# Mutating a minibinder against a Vibrio sce7726 family protein

The target is an sce7726 family protein from Vibrio parahaemolyticus, or possibly one domain of it.

Target sequence: MKEYRNEYVYKNAIAEKIVKGRHKMANVAYFTEFRVRKTIADCVVVNGCSTAYEIKTEFDTFYRLKHQLESYRQVFEKVNIVVPESKLSKLKREVDDSIGILVLTNRYTFEEVQPSSIHTDSLKHNLVFDCLNKNEIFDI

Starting minibinder: GKKAKAKNIKPFLQLTLRAVEYIKSPKEFEKFLKKFKKSFKKLFGESEEDIKILNREVKRLTRRYRRLN

Predicted structure:
């Protein structure tokens, strides 16, 4: 039986299991829907390193993935992609070893298939201000 | 709103602290600080309390940069 989980289920899992479960809340910065130029990172977590999380559900394709990853690497030290098990094999063919891969299992747990590496060669140090100035972080 | 400003200042500061980690030259750092100050004032304001926070964070960023270079 196929399980159909929308992006909201994945975002809730990230907030509960990664933000709250892996980090002290007082030391964590958390963003959702973080725009970088013409792309939008689904979640961003800052605790010691800046990490973007891109969600690709059962209904998503990987057509934009390369451009999204290139964009996020200009601002964030690490990039993870979150997928269901059914998309894991295709995803592995699309990304290199530096990109983290997390599977949201049918038991609502994360399995880290591939850890992300800190990757700083593409960072554009001042781009973060263009991102932060767009007012998305000031909505309540 | 003021609650939104107070709520969002921490993420702004944390992300900019990560960004400064990889700046290698004094010219790049001076440019980074100029943009940091401009963005801070635009987003959070220029009251006496705001400027006090800004000055503290400029010192923090400067110490971080000097530690790495």

Every structure and binding effect described here is a computed prediction, not a measurement.

Round 1. The binder's Ile23 goes to Leu and Ser39 to Thr, and the variant ranks far worse than the starting design. Leu23, in the loop after the first helix, rests against the target's His125 as Ile did. Thr39, in the second helix, keeps Ser's contact with the target's Phe129 but loses its hydrogen bond to Asn133. That bond may matter, though either mutation could be responsible. The starting design remains the running best.

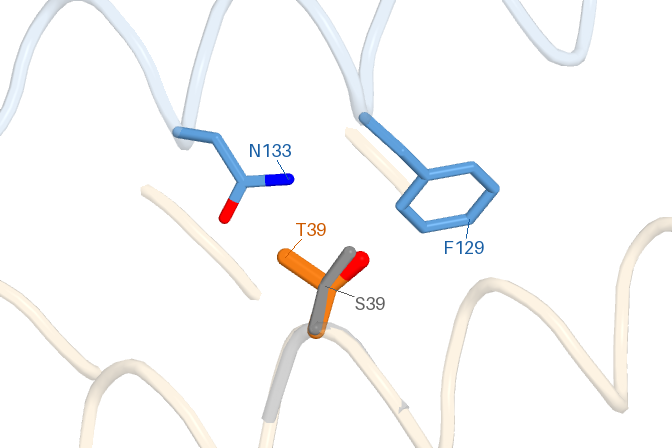
Ser39 to Thr beside the target's Phe129 and Asn133, with the old side chain in gray, the new one in orange and target residues in blue. These views use one predicted model apiece and draw its polar contacts as dashes; the text follows the consensus of the predictions, so the two can differ.

Round 2. Lys31 to Arg and Phe32 to Gln, both in the second helix, leave the design much less likely to bind, by the model. Lys31 only grazed the target's Asn126, whereas Phe32 lay against His125 and Phe129. The variant cannot be placed reliably on the target. Swapping an aromatic ring for a polar amide beside those two rings is the likelier cause, and neither mutation is kept.

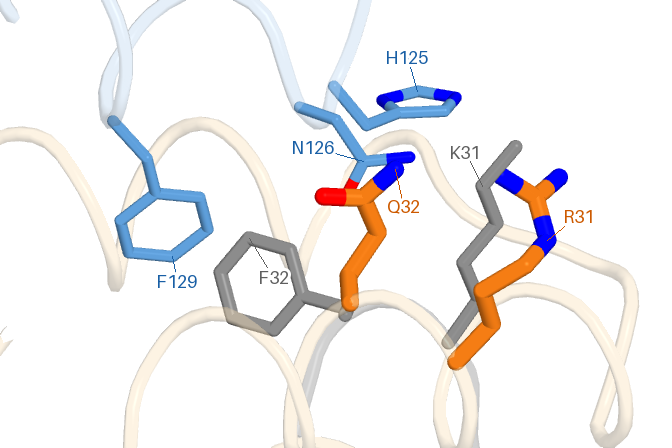
Phe32 to Gln and Lys31 to Arg, overlaid on the earlier design's pose, near the target's His125, Asn126 and Phe129.

Round 3. With Asn8 to Asp and Arg18 to Glu in the first helix, predicted binding is far weaker. Asn8 touched the target's Ile137 and hydrogen-bonded to its backbone. Arg18 lay along the target's Val46, Gly48 and Cys49, with a hydrogen bond to the Gly48 backbone and a salt bridge to Glu77. No dependable pose emerges for the variant. A Glu facing Glu77 would plausibly turn attraction into repulsion, although Asp8 may contribute too. Both are dropped.

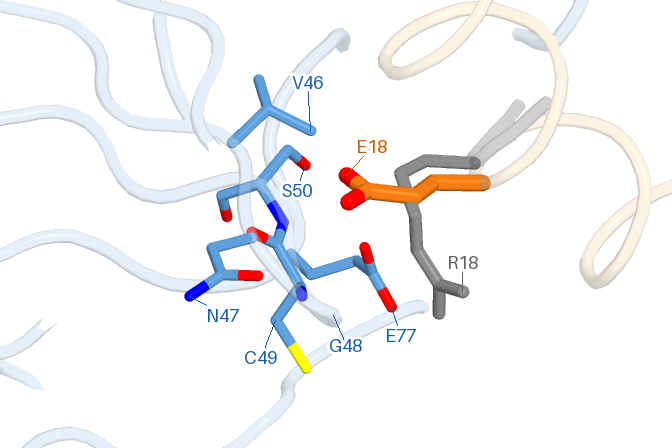
Arg18 to Glu, overlaid on the earlier design's pose, with the target's Val46, Gly48, Cys49 and Glu77.

Round 4. Tyr22 goes to His and Lys31 to Ser, and the design ranks better. At the end of the first helix, His22 does what Tyr did: it hydrogen-bonds to the target's Glu77, sits against Thr120 and Leu123, and bonds to His125 through its backbone. The visible difference is at 31, where the short Ser makes a hydrogen bond to the target's Asn126, which Lys hardly reached. Either mutation could supply the gain, and both enter the running best.

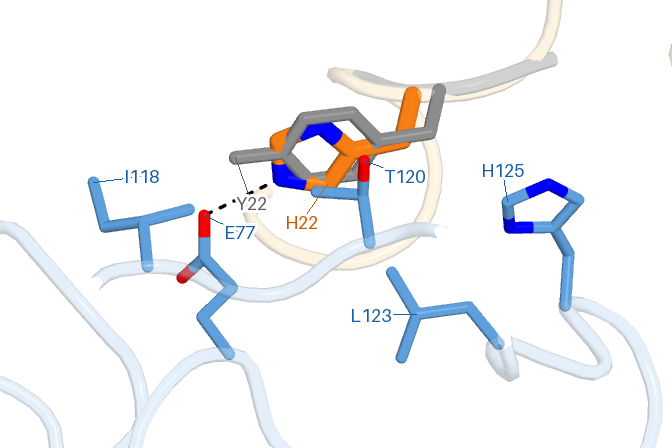
Tyr22 to His among the target's Glu77, Thr120, Leu123 and His125.

Round 5. Lys3 to Val, together with His22 back to Tyr, gives weaker predicted binding. Lys3 had no lasting contact, and Val3 only brushes the target's Ile140. Tyr22 keeps the side-chain contacts of His, while the backbone hydrogen bond to the target's His125 shifts to the binder's Ala19. Alongside round 4 this suggests a preference for His, but the contacts do not show why, and Val3 clouds the comparison. The running best is unchanged.

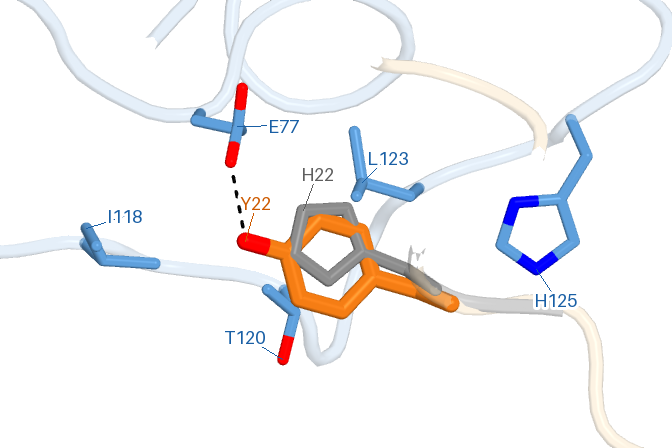
His22 to Tyr with the target's Glu77, Thr120, Leu123 and His125.

Round 6. Arg18 to Gln, on its own, ranks far worse. Gln still hydrogen-bonds to the target's Gly48 backbone and Glu77, but it is neutral and shorter, so the salt bridge goes, as does packing against Val46 and Ser50. The binder's Leu15 also loses touch with the target's Phe76. Hydrogen bonds alone apparently cannot replace Arg's charge and reach, and Arg18 stays.

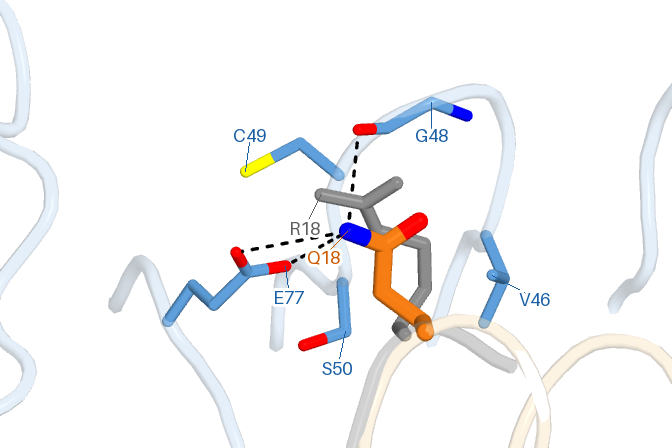
Arg18 to Gln beside the target's Val46, Gly48, Cys49, Ser50 and Glu77.

Round 7. Next come Arg18 to Leu and Leu43 to His, which make the design far less likely to bind, by the model. The variant has no trustworthy pose. Leu can offer neither a charge to the target's Glu77 nor a side-chain hydrogen bond to Gly48. Leu43, in the second helix, only skimmed the target's Leu132 and Asn133, so position 18 is the stronger suspect. The pair is discarded.

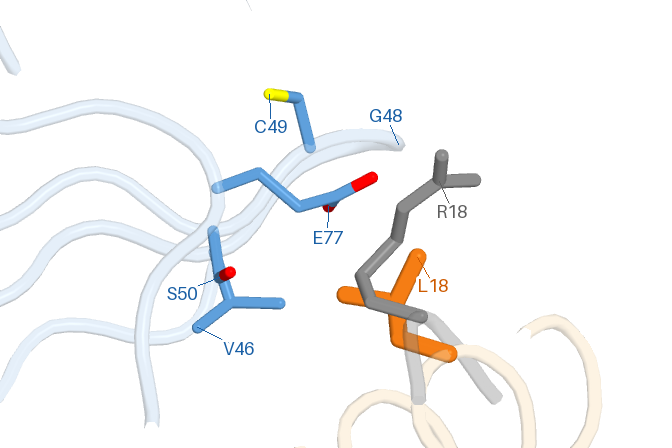
Arg18 to Leu with the target's Val46, Gly48, Cys49, Ser50 and Glu77.

Round 8. The single mutation Ile23 to His makes predicted binding much weaker. Ile23 leaned on the target's His125, and with His in its place the model cannot settle on a pose. A flat, polar ring may suit this loop position poorly compared with an aliphatic side chain, either for contacting the target or for holding the binder's own shape. Ile23 is retained.

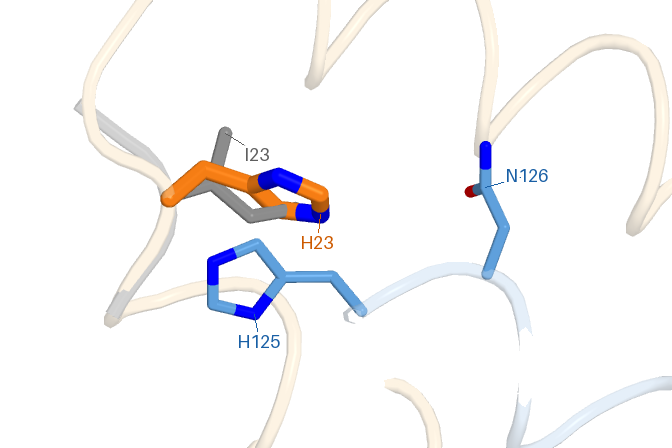
Ile23 to His, overlaid on the earlier design's pose, next to the target's His125 and Asn126.

Round 9. Glu28 becomes Leu and Leu43 becomes Val, both in the second helix, and the result ranks far worse. Glu28 touched and hydrogen-bonded to the target's His125, while Leu28 makes no lasting contact. The smaller Val43 gives up a faint contact with the target's Leu132. Elsewhere, the binder's Leu15 loses Leu132 and Ser31 loses its bond to Asn126, so the damage may come from a wider loosening. Neither mutation carries forward.

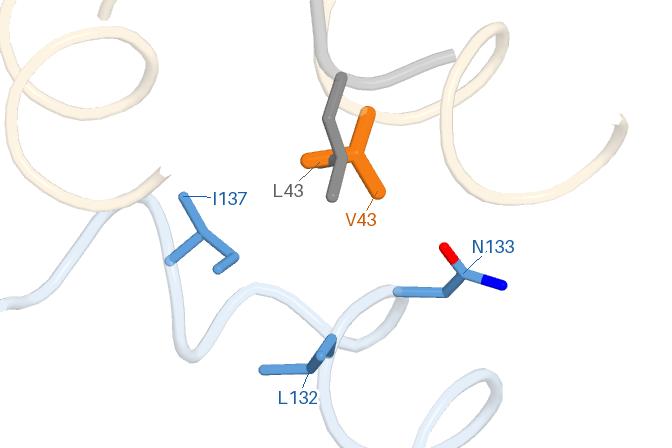
Leu43 to Val near the target's Leu132, Asn133 and Ile137.

Round 10. For Ile23 to Leu with Phe32 to Met, predicted binding is far weaker. Leu23 still meets the target's His125, but Met32 reaches only Phe129, where the Phe ring also covered His125. The binder's His22 and Glu28 lose their hydrogen bonds to His125 too, and Leu15 slips off Phe76. The missing ring is a plausible cause, but Leu23 also featured in round 1 and cannot be cleared. The running best stands.

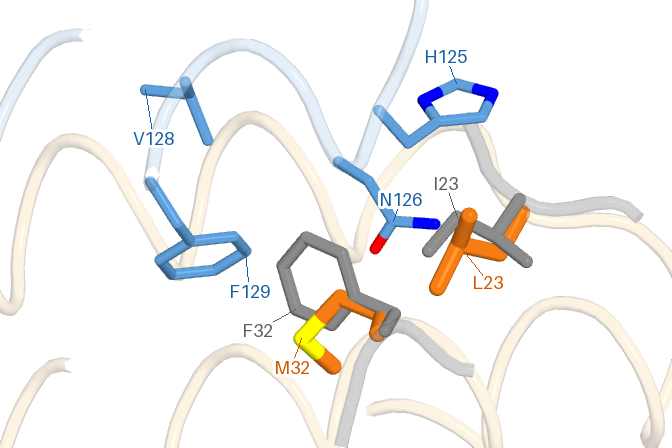
Phe32 to Met and Ile23 to Leu beside the target's His125 and Phe129.

Round 11. Pro11 to Ser, in the first helix, makes the design more likely to bind, by the model. Pro touched the target's Ala29, Phe31, Ile137 and Asp139, and Ser keeps only Phe31. Meanwhile the binder's Asn8 picks up Phe138 and Leu15 picks up Val46, though Glu28 lets go of His125. Proline lacks the backbone NH that helices use for hydrogen bonding, so removing it may let this helix sit better. Ser11 joins the running best.

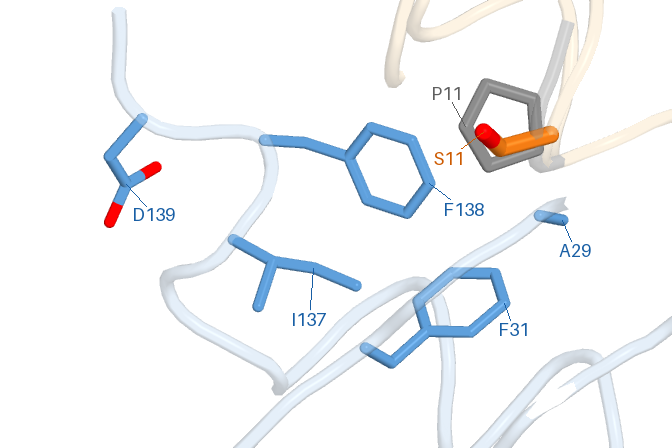
Pro11 to Ser with the target's Ala29, Phe31, Ile137 and Asp139.

Round 12. A variant with Phe12 to Ile and Leu15 to Lys ranks far worse. In the first helix, Phe12 lay against the target's Phe129, Leu132 and Phe138, and Leu15 nestled among Phe31, Phe34, Val46, Phe76, Val128 and Leu132. The new pose is too uncertain to read. Burying a charged Lys in so greasy a pocket is probably costly, and losing the ring at 12 may add to it. Both are rejected.

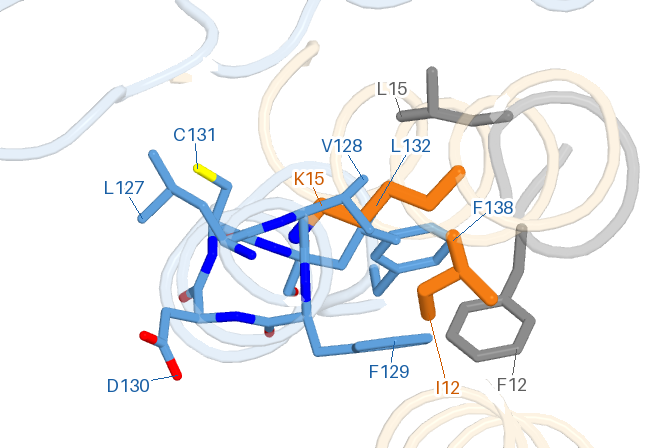
Leu15 to Lys and Phe12 to Ile, overlaid on the earlier design's pose, near the target's Val128, Phe129, Leu132 and Phe138.

Round 13. Ala4 goes to Asp and Lys35 to Arg, with predicted binding about the same. Position 4 stays clear of the target either way. In the second helix, Arg35 keeps Lys's contact with the target's Phe129, loses Asn126 and gains a salt bridge to Asp130. A salt bridge near solvent often adds little, since water already satisfies both charges, and that may apply here. The running best keeps Ala4 and Lys35.

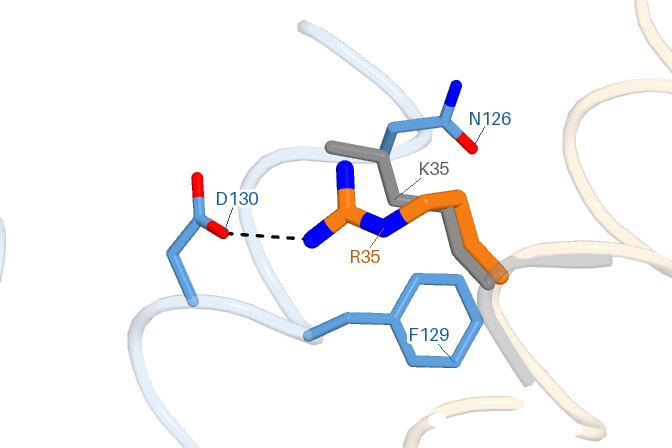
Lys35 to Arg beside the target's Asn126, Phe129 and Asp130.

Round 14. Arg18 to Gln, now in the design carrying Ser11, ranks far worse. As in round 6, Gln holds the hydrogen bonds to the target's Gly48 and Glu77 but forfeits the salt bridge and the contacts with Val46 and Ser50. The binder's Leu15 loses both Val46 and Phe76, suggesting that Arg18 also helps seat this neighbor in its pocket. Arg18 stays.

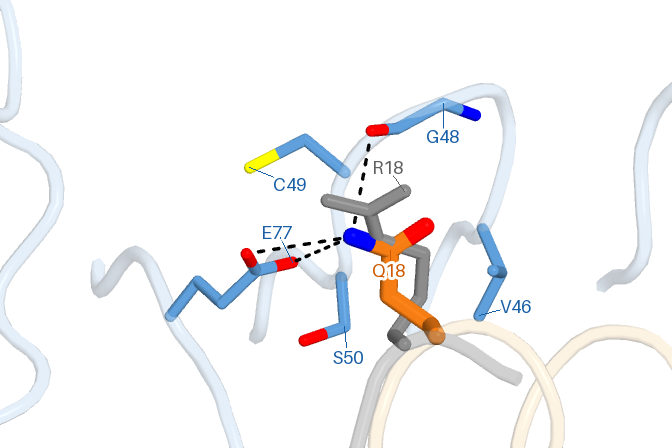
Arg18 to Gln among the target's Val46, Gly48, Cys49, Ser50 and Glu77.

Round 15. With Gln14 to Leu and Glu28 to Asp, predicted binding is stronger. Gln14, in the first helix, touched the target's Ala29 and hydrogen-bonded to the Asn27 backbone. Leu trades that bond for broader packing across Asn27, Val28 and Ala29. The binder's Asp28 gives up Glu's marginal contact with His125, and His22 loses its backbone bond there. Added nonpolar contact at 14 is the likelier explanation, though it is not tested alone. Both mutations pass into the running best.

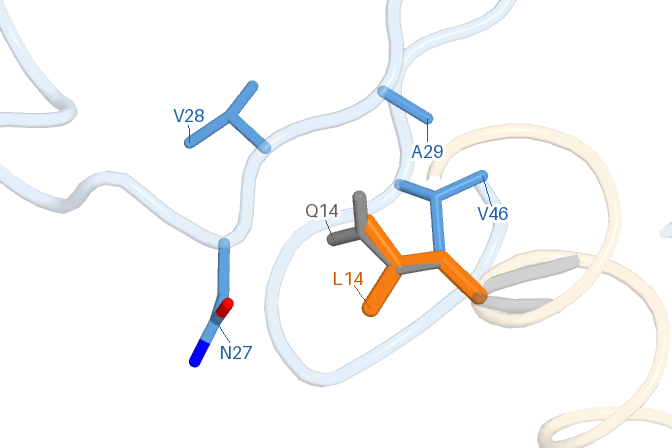
Gln14 to Leu against the target's Asn27, Val28 and Ala29.

Round 16. Arg18 to Gln is paired with Lys35 to Gly, and the design is less likely to bind, by the model. Gln18 again hydrogen-bonds to the target's Gly48 and Glu77 without a salt bridge. Gly35 has no side chain to lay over the target's Asn126 and Phe129, and the binder's Ser31 now bonds to Asn126 through its backbone. The drop is smaller than with Gln18 alone, for reasons the contacts leave unclear. Neither is adopted.

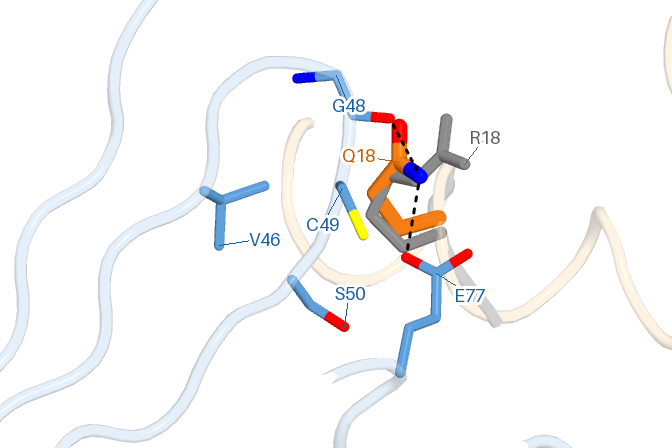
Arg18 to Gln near the target's Val46, Gly48, Cys49, Ser50 and Glu77.

Round 17. Asn8 to Pro with Ile23 to Met ranks about level with the running best. Pro8 adds the target's Ile137 to its contact with Phe138, and Met23 meets His125 as Ile did. The binder's Ile9 and Lys10 gain backbone hydrogen bonds to Asp139, and Lys10 also bonds to the target's Val28. However, the binder's Leu15 loses Phe34 and Phe44 loses Phe138. These gains and losses may cancel, and the pair is not carried forward.

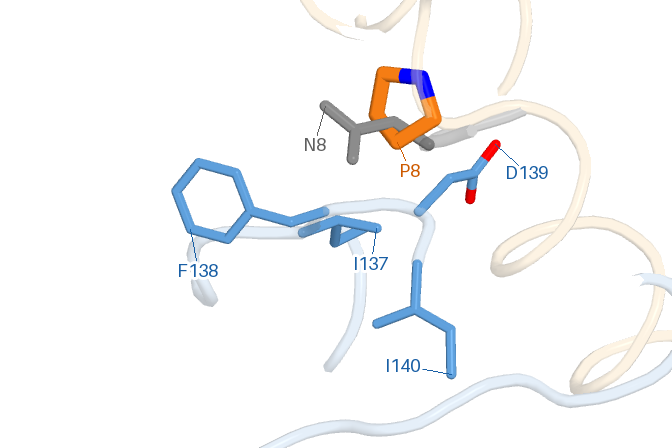
Asn8 to Pro beside the target's Ile137, Phe138 and Asp139.

The best design overall comes from round 15 and carries Pro11 to Ser, Gln14 to Leu, Tyr22 to His, Glu28 to Asp and Lys31 to Ser. It ranks far better than the start, and its interface is predicted with confidence.

Final sequence: GKKAKAKNIKSFLLLTLRAVEHIKSPKDFESFLKKFKKSFKKLFGESEEDIKILNREVKRLTRRYRRLN

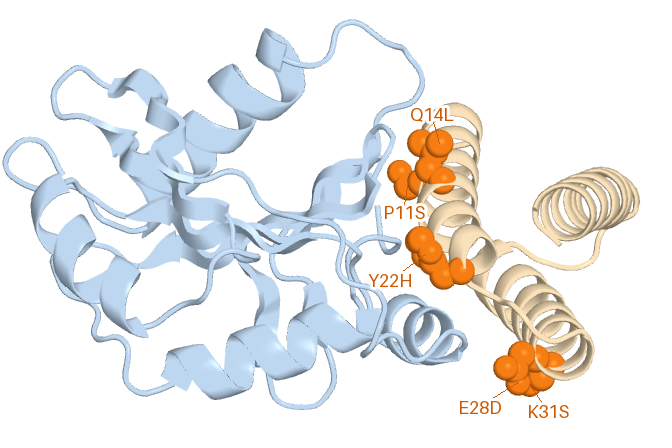
The whole final complex, with the target in pale blue, the binder in pale orange and the side chains that differ from the start as orange spheres.

What does this target want from a binder? In the first helix, the predictions favor Leu15 in the hydrophobic pocket around the target's Phe31, Phe34 and Phe76, with Phe12 against Phe129, Leu132 and Phe138. The clearest preference is for Arg18, long and positive, reaching the target's Glu77 and the Gly48 backbone. Ser is favored over Pro at 11. Leu14 over the target's Val28 and Ala29, and His22 beside Glu77, also look favorable, though each arrived with a partner mutation.

In the loop and second helix, the modelled interface centers on the target's His125 and Phe129. It uses Ile at binder position 23, where Met appears tolerable, aromatic rings at 32 and 36, and a long Lys or Arg at 35. Small polar serines at 31 and 39 hydrogen-bond to the target's Asn126 and Asn133.

The predictions argue most directly against Gln at 18 and His at 23. On the evidence of paired mutations, they also disfavor Glu or Leu at 18, a charge at 15, Leu at 23, and giving up the rings at 12 and 32.